# A nanobody against archaeal elongation factor 1-beta

The target is elongation factor 1-beta from the TACK group of archaea, and the sequence used may cover a single domain. The site is a face of beta strands and adjoining loops, where basic and acidic side chains surround a small nonpolar patch.

Target sequence: MKDLSVIIMGKMVIRYKIFPIDININLQTIYDEIKQKLAGLAEVGQFKTEPIAFGLSALILDIRVDDNVDIDSIESTIKESKNVSELEVIASTKV

Starting nanobody: QVQLQESGGGLVQPGGSLRLSCAASGTGANVYDMGWYRQAPGKERELVASIFDGLSPDYAESVEGRFTISRDNVKNTLYLQMNSLKPEDTAMYYCRDFDSESWGQGTQVTVSS

The predicted pose of the binder on its target:
């Protein structure tokens, strides 16, 4: 008897706020770097920004990953950018 | 204090279509990060479709190509367009708000030949 069932893996969606080291940093550059480095490991959402204060904006980044992906690896990858000052988890949801 | 109300379920023949709605209300209600789930008798509740702001919609393999999730942020309403319905789609359908972890009371979809 042939089992045609597919193993269904759960996913997580995590929303990050990413702060650049100063206001002169192009957030698109940070976004493009992160998207390239996470390719094949996670789905990276659209480029979005949020004003913080005095010309400073943060990058808002949605990430969708399978449940078995190591979140610490995702966050370490983001923090590797020299242009990133800080990473904040805004929300984390198991879908 | 987000409240969710599903509607649009009913009895339909195989191959038919239905459009489900989920109205969100209450202080701070929105439909940015939402999902549709279903539960058939004797089965576990399963994800059917999800939509998050900024990400592409995601679907269970069993409904991909037949169902479409969408929303209207002005009306605070989530939708599920269900085409090419099969008896296997018979279930109670629920919407879920991921931000508040709220669930609706459900709307029944019955696909009967």
């Amino acid at each position: 008897m042939k089992d045609l069932s597919v193993i269904i893996m759960g996913k997580m969606v995590i929303r990050y706020k990413i702060f650049p080291i100063d206001i002169n940093i192009n957030l698109q550059t940070i976004y493009d770097e992160i998207k390239q480095k996470l390719a094949g490991l996670a789905e990276v959402g659209q480029f979005k920004t949020e004003p913080i204060a005095f010309g400073l904006s943060a990058l808002i980044l949605d990430i969708r990953v399978d449940d078995n992906v190591d979140i610490d690896s995702i966050e370490s990858t983001i923090k590797e950018s020299k242009n990133v000052s800080e990473l904040e988890v805004i929300a984390s949801t198991k879908v | 204090q987000v409240q969710l109300q599903e509607s649009g379920g009913g009895l339909v023949q195989p191959g038919g279509s239905l459009r489900l709605s989920c109205a969100a209300s209450g202080t701070g209600a929105n439909v940015y990060d939402m999902g549709w789930y279903r539960q058939a008798p004797g089965k576990e509740r399963e994800l059917v479709a999800s939509i998050f702001d900024g990400l592409s919609p995601d679907y269970a393999e069993s409904v991909e190509g037949r169902f479409t999730i969408s929303r209207d942020n002005v009306k605070n309403t989530l939708y599920l367009q269900m085409n090419s319905l099969k008896p296997e789609d018979t279930a109670m359908y629920y919407c879920r708000d991921f931000d508040s972890e709220s669930w609706g009371q459900g709307t029944q979809v019955t696909v009967s030949s």

All structures and binding effects described here are computed, not measured. Numbering runs sequentially along each chain and follows no antibody scheme.

The starting binder relies mostly on its second complementarity-determining loop, CDR2, whose Phe52 and Leu55 cover target Val13. Binder Asp33, Asp53 and Asp58 form salt bridges with target Arg15, Lys48 and Lys11, respectively. Each candidate makes swaps in the running best, initially this starting binder.

## CDR2 and the charged residues around it

The first candidate changes aspartate 33 to alanine and aspartate 53 to tyrosine; predicted target binding is diminished. Ala33 hardly reaches target Arg15, and Tyr53 lies against target Gln46 and Lys48 without the former salt bridge. Binder Asp99 takes up Arg15, but apparently does not compensate for the lost charge pairs.

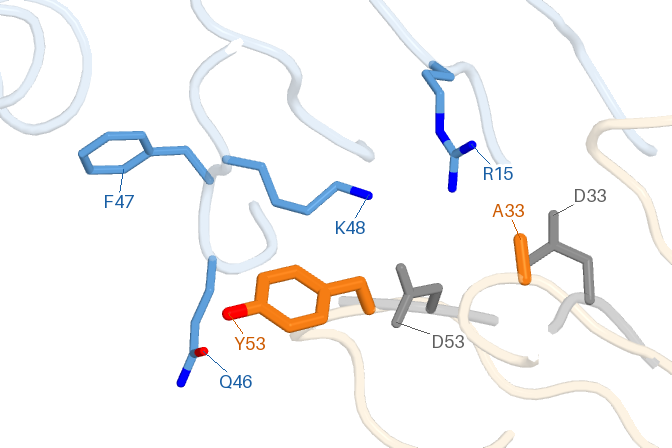
Aspartate 33 to alanine and aspartate 53 to tyrosine near target Arg15, Gln46 and Lys48, with old side chains gray, new ones orange and target residues blue. Throughout, dashed lines are the polar contacts of just the one model drawn; the text follows the consensus of the predictions, so the two can differ.

Against the running best, the candidate with serine 50 to isoleucine and aspartate 58 to glutamate loses on predicted affinity. Ile50 reaches target Val13, Thr93 and Val95, and Glu58 bridges target Lys11 and Arg64. However, the binder moves, giving up the Asp53 salt bridge and the backbone hydrogen bond from Gly54 to target Gln46. These losses may outweigh the local gains.

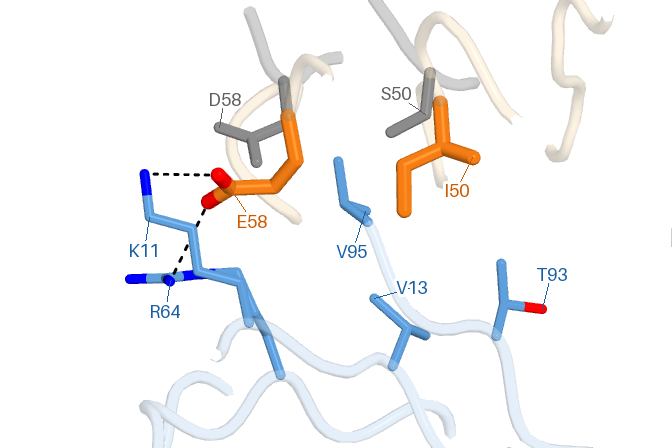
Serine 50 to isoleucine and aspartate 58 to glutamate, with target Lys11, Val13, Arg64 and Val95.

If aspartate 53 to serine, leucine 55 to isoleucine and arginine 96 to asparagine are introduced, binding is expected to improve. The binder settles differently: Ser53 makes a backbone hydrogen bond with target Gln46, while Asp33 takes over target Lys48. Ile55 leaves target Val13 and Glu43 for Gly45, keeping Asp62 and Arg64, and Asn96 has no stable partner. No single swap can be credited, and all three carry forward in the new running best.

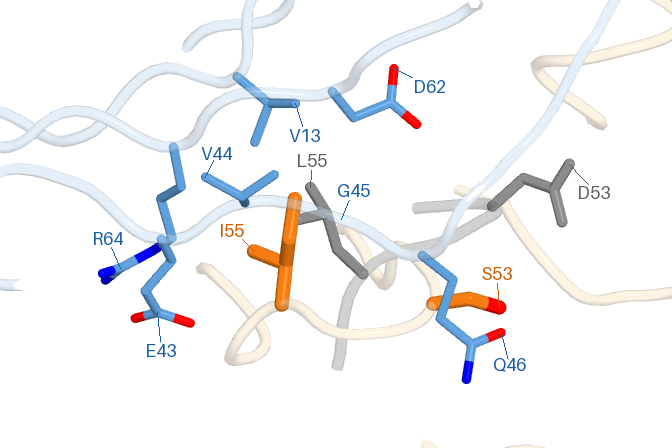
Leucine 55 to isoleucine and aspartate 53 to serine, with target Gly45, Gln46, Asp62 and Arg64.

Predicted binding after isoleucine 55 to methionine and aspartate 58 to glutamine is far worse than that of the running best. Met55 spreads further, onto target Glu43, Val44 and Ile63, but neutral Gln58 loses the salt bridge to target Arg64. Wider contact from a flexible side chain may be a poor exchange for that charge pair.

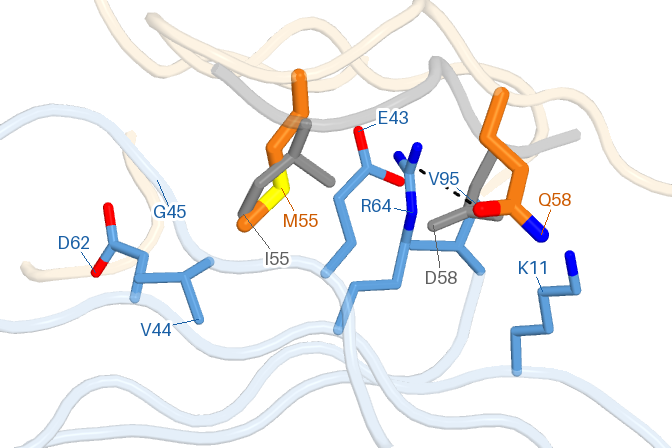
Isoleucine 55 to methionine and aspartate 58 to glutamine, with target Lys11, Glu43, Val44 and Arg64.

Once glycine 54 to aspartate and aspartate 99 to serine are introduced, the modelled interaction weakens. Asp54 gains a salt bridge to target Lys48 but sits near target Asp62, which probably repels it. Ser99 gives up the bridges that Asp99 makes to target Arg15 and Lys48 in the running best, and the repositioned binder loses its Ser53 backbone bond.

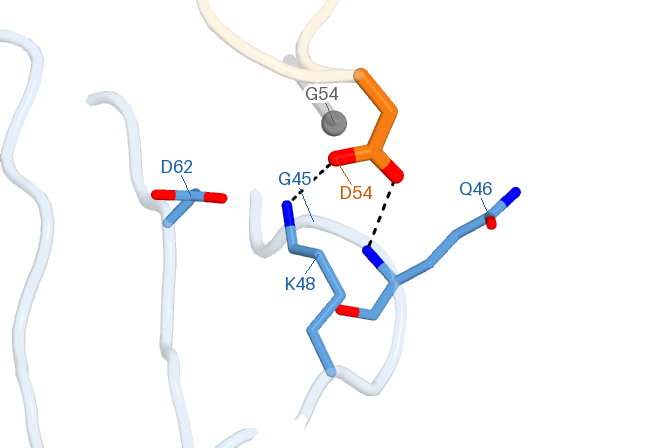
Glycine 54 to aspartate near target Gln46, Lys48 and Asp62, with the old binder laid onto the new pose.

## CDR2 and CDR3 across the strand face

The next candidate changes phenylalanine 52 to leucine and glycine 54 to histidine; predicted binding is greatly diminished. It cannot be placed reliably on the target, so any explanation is tentative. Leucine offers less surface than the ring that covers target Val13 and Asp62, and histidine adds a polar ring near the target loop around Gly45.

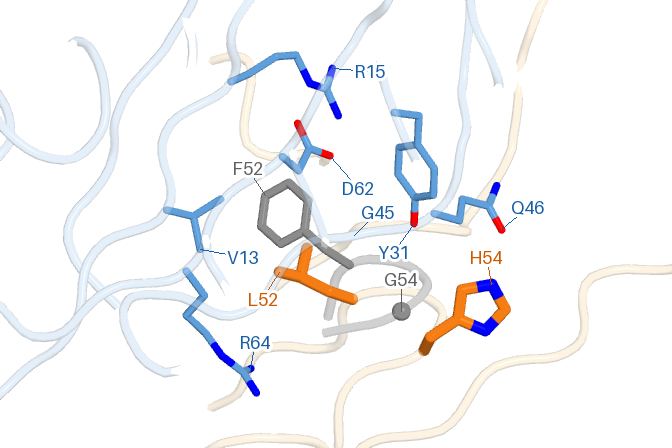
Phenylalanine 52 to leucine and glycine 54 to histidine, with target Val13, Arg15, Gln46 and Asp62.

Against the running best, the candidate with isoleucine 55 to valine, tyrosine 59 to aspartate and phenylalanine 98 to tyrosine loses heavily on predicted affinity. Its orientation is uncertain. The swaps shorten the side chain against target Gly45, Asp62 and Arg64, add charge near target Val95, and add a hydroxyl to the ring beside target Thr93. Their effects cannot be separated.

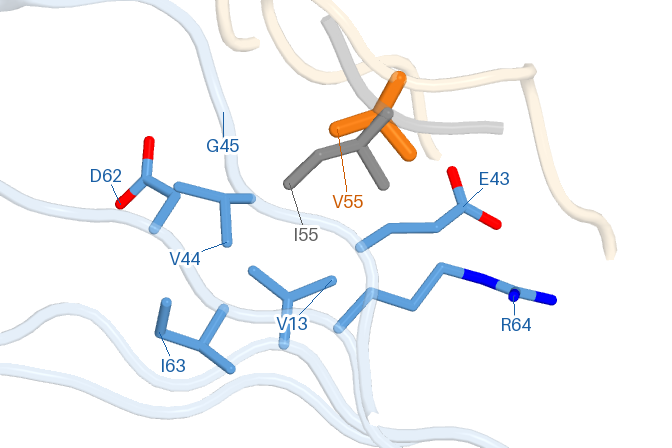
Isoleucine 55 to valine near target Gly45, Asp62 and Arg64, with the variant laid onto the earlier design's pose.

If serine 53 to proline, serine 56 to glutamine and aspartate 58 to glutamate are introduced, binding is expected to weaken sharply. No dependable arrangement emerges. Proline restricts the backbone and lacks an amide hydrogen, which could disrupt pairing with target Gln46. The other swaps lengthen the residues that hold target Glu43 and Arg64.

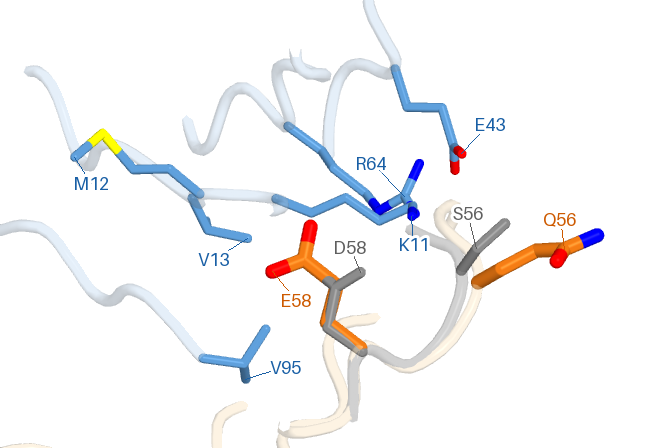
Serine 56 to glutamine and aspartate 58 to glutamate near target Lys11, Glu43 and Arg64, with the variant laid onto the earlier design's pose.

Predicted binding after phenylalanine 52 to tryptophan and asparagine 96 to arginine is better than that of the running best. Trp52 keeps the contacts with target Val13 and Asp62 and extends to Thr93, while position 96 has no lasting contact before or after. Broader cover of the strand face is a plausible reason, although neither swap is tested alone. This candidate becomes the running best.

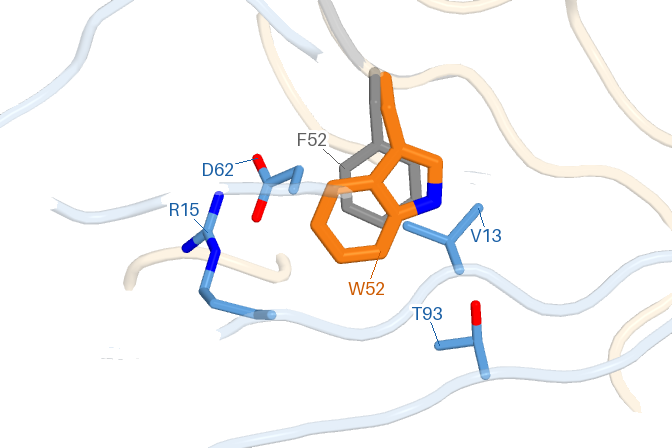
Phenylalanine 52 to tryptophan, with target Val13, Arg15, Asp62 and Thr93.

## The CDR2 turn and its flanks

Once glycine 54 to arginine and isoleucine 55 to leucine are introduced, the modelled interaction weakens greatly. Arg54 pairs with target Asp62 and bonds to the Gln46 backbone, but brings positive charge close to target Arg15 and Lys48, a likely penalty. Leu55 adds contact with target Val13 and Glu43, yet the binder shifts and Asp33 loses its bridge to Lys48.

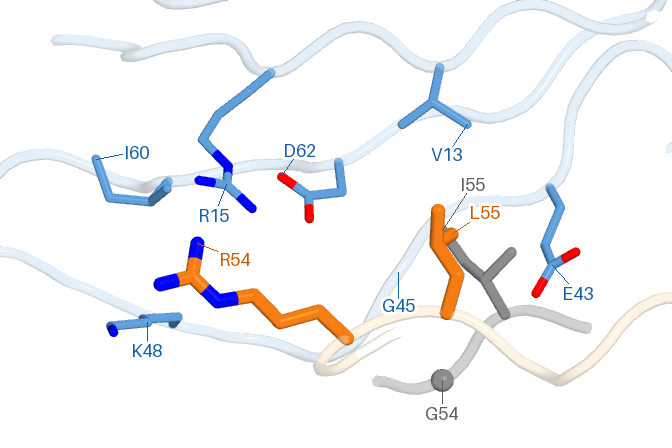
Glycine 54 to arginine and isoleucine 55 to leucine, with target Val13, Arg15, Lys48 and Asp62.

Another candidate changes serine 56 to tryptophan and tyrosine 59 to tryptophan; predicted binding is strongly diminished. The swaps remove the hydroxyl that bonds to target Glu43 and enlarge a residue that only grazes target Val95. Without a trustworthy model of this complex, the cause remains open.

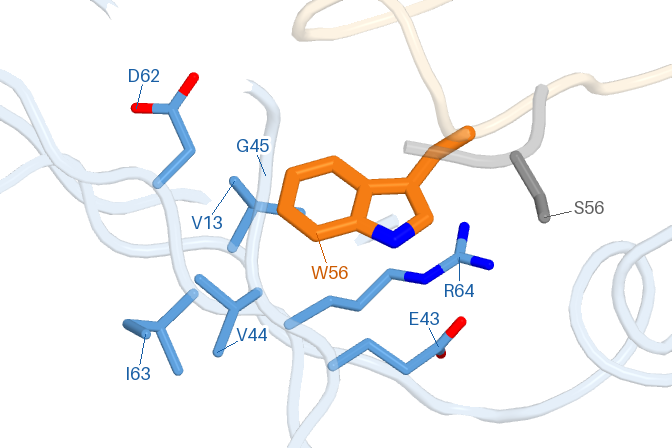
Serine 56 to tryptophan, with target Val13, Glu43 and Arg64.

Against the running best, the candidate with aspartate 33 to asparagine and aspartate 58 to glutamate loses on predicted affinity. Asn33 removes an unfavorable approach to target Asp62, but also the salt bridges to target Arg15 and Lys48. Glu58 keeps the bridge to target Arg64 and adds contact with Lys11. The lost charge is a reasonable suspect, though glutamate may also contribute.

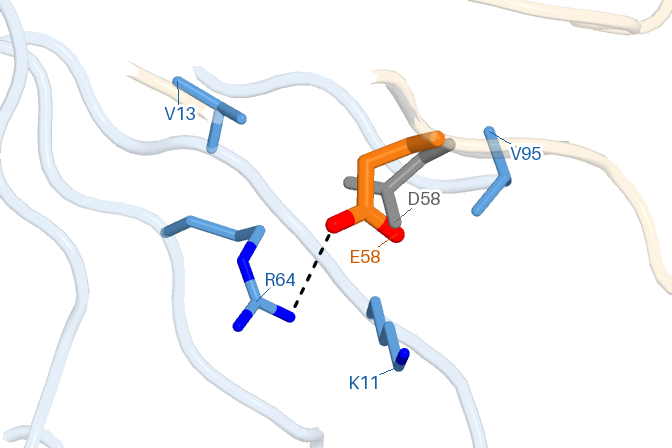
Aspartate 58 to glutamate, with target Lys11, Arg64 and Val95.

If aspartate 33 to asparagine, tryptophan 52 to phenylalanine and isoleucine 55 to leucine are introduced, binding is expected to weaken markedly. The binder has no well-defined placement. The swaps neutralize the partner of target Arg15 and Lys48 while reshaping both side chains that lie against target Asp62.

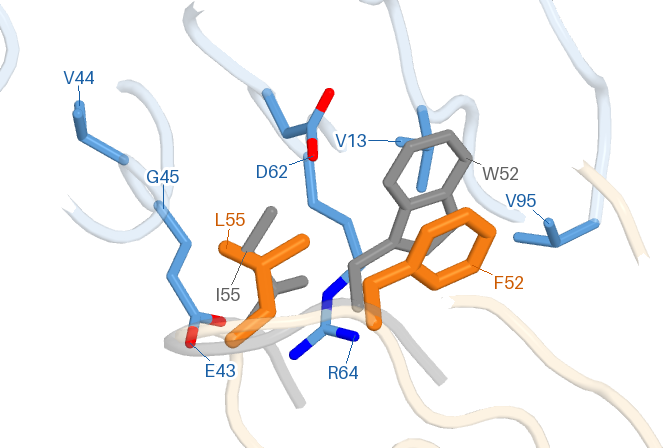
Tryptophan 52 to phenylalanine and isoleucine 55 to leucine, with target Val13, Gly45, Asp62 and Arg64.

Predicted binding after only tryptophan 52 to phenylalanine and isoleucine 55 to leucine is also far worse than that of the running best, so this pair is costly even with Asp33 intact. Phe52 trades target Asp62 and Thr93 for Val95, and Leu55 trades target Gly45 for Val13 and Glu43. Binder Ser53 and Ser56 lose their hydrogen bonds to target Gln46 and Glu43, suggesting that the nonpolar pair helps position the loop.

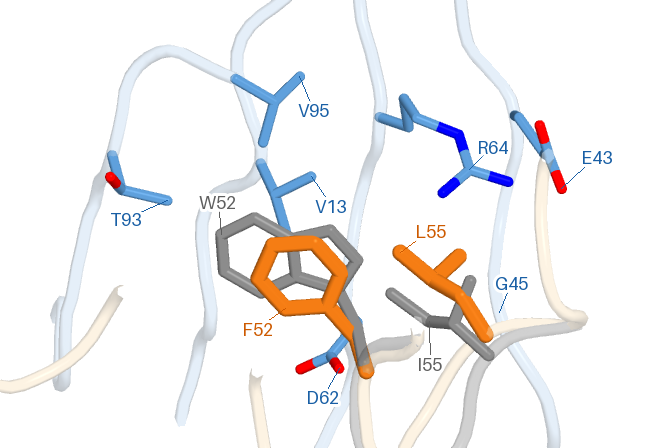
Tryptophan 52 to phenylalanine and isoleucine 55 to leucine near target Val13, Gly45, Thr93 and Val95, with the old binder laid onto the new pose.

Once tryptophan 52 to tyrosine, tyrosine 59 to isoleucine and phenylalanine 98 to tryptophan are introduced, the modelled interaction weakens severely. Both rings that meet target Thr93 change size, and the ring near target Val95 at position 59 disappears. The resulting complex is too uncertain to show which change matters.

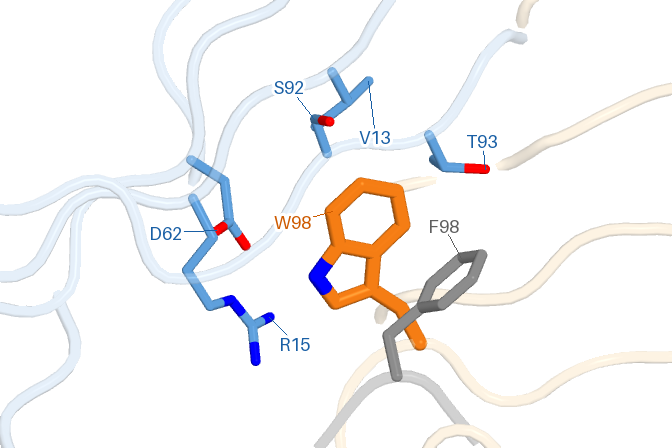
Phenylalanine 98 to tryptophan, with target Arg15, Ser92 and Thr93.

## Contacts around target Lys48 and Arg64

A further candidate changes serine 53 to glutamate and glycine 54 to leucine; predicted binding is enhanced. The binder shifts, and Glu53 replaces Asp33 as the partner of target Lys48. Leu54 nestles against target Arg15, Lys48 and Asp62 and takes over the backbone bond to Gln46. An uncharged side chain may suit this mixed-charge spot because it covers the side-chain stems without repelling either sign. Binder Trp52 moves from target Asp62 to Val95, and Ser56 gains hydrogen bonds to target Arg64. Both swaps enter the running best, with their separate contributions unknown.

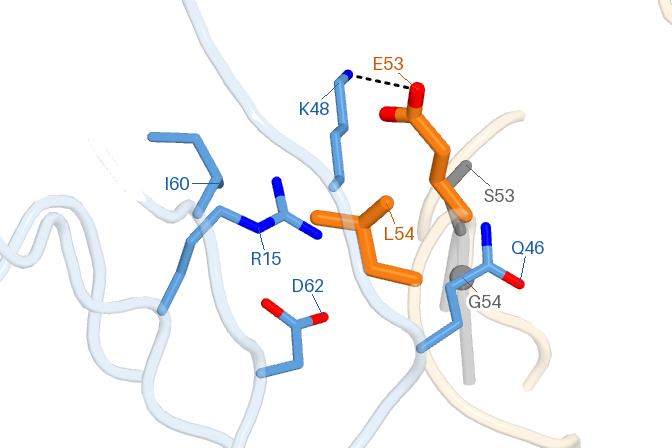
Serine 53 to glutamate and glycine 54 to leucine near target Arg15, Gln46, Lys48 and Asp62, with the old binder laid onto the new pose.

Against the running best, the candidate with leucine 54 to phenylalanine and serine 56 to arginine ties on predicted affinity. Phe54 keeps the leucine's contacts and reaches target Ile60, while Arg56 forms a salt bridge with target Glu43. The Glu53 bridge and the serine's side-chain hydrogen bonds are lost, so gains and losses may cancel. The running best is unchanged.

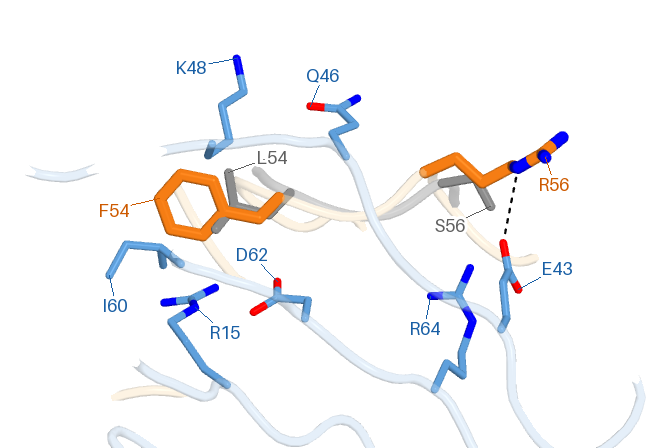
Leucine 54 to phenylalanine and serine 56 to arginine, with target Glu43, Lys48, Ile60 and Arg64.

If aspartate 58 to glutamate, arginine 96 to glutamate and phenylalanine 98 to isoleucine are introduced, binding is expected to weaken greatly. Glu58 keeps the salt bridge to target Arg64 but not to Lys11. Glu96 loses the arginine's hydrogen bond to the target Lys94 backbone, and Ile98 leaves target Thr93 and Val95. Binder Leu47 and Trp52 also release Val95, suggesting that the grip on the target's C-terminal end loosens.

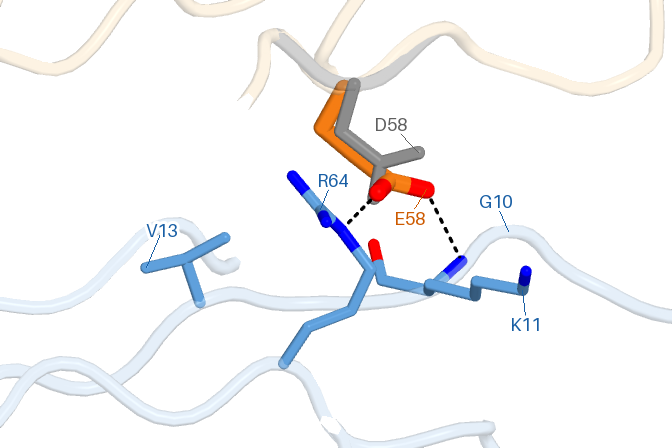
Aspartate 58 to glutamate near target Lys11, Val13 and Arg64, with the old binder laid onto the new pose.

## The whole interface

The best design overall is the candidate that introduces Glu53 and Leu54, and it also differs from the start at Trp52 and Ile55. Its predicted binding is far better than that of the starting nanobody, and its interface is modelled with confidence.

Final nanobody: QVQLQESGGGLVQPGGSLRLSCAASGTGANVYDMGWYRQAPGKERELVASIWELISPDYAESVEGRFTISRDNVKNTLYLQMNSLKPEDTAMYYCRDFDSESWGQGTQVTVSS

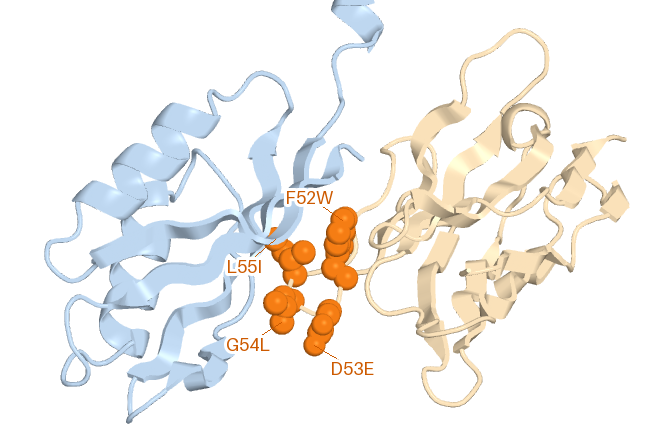
The final complex, with the target pale blue, the binder pale orange and side chains that differ from the start as orange spheres.

The predictions favor a nonpolar CDR2 core edged with acidic residues, though every preference is inferred from combined swaps. The core has a large aromatic at 52 over target Val13, Thr93 and Val95, leucine or perhaps phenylalanine at 54, and isoleucine at 55 against target Gly45, Asp62 and Arg64. Around it, binder Asp33, Glu53 and Asp58 meet target Arg15, Lys48 and the Lys11–Arg64 pair. Binder Ser56 bonds to target Glu43 and Arg64, while Leu47, Arg96 and Phe98 hold the target's C-terminal end.

The predictions disfavor candidates that neutralize position 33, lengthen or neutralize Asp58, put a charge of either sign at 54, or replace Trp52, Ile55 or Phe98. They also caution against adding contacts at the expense of salt bridges or the backbone pairing with target Gln46.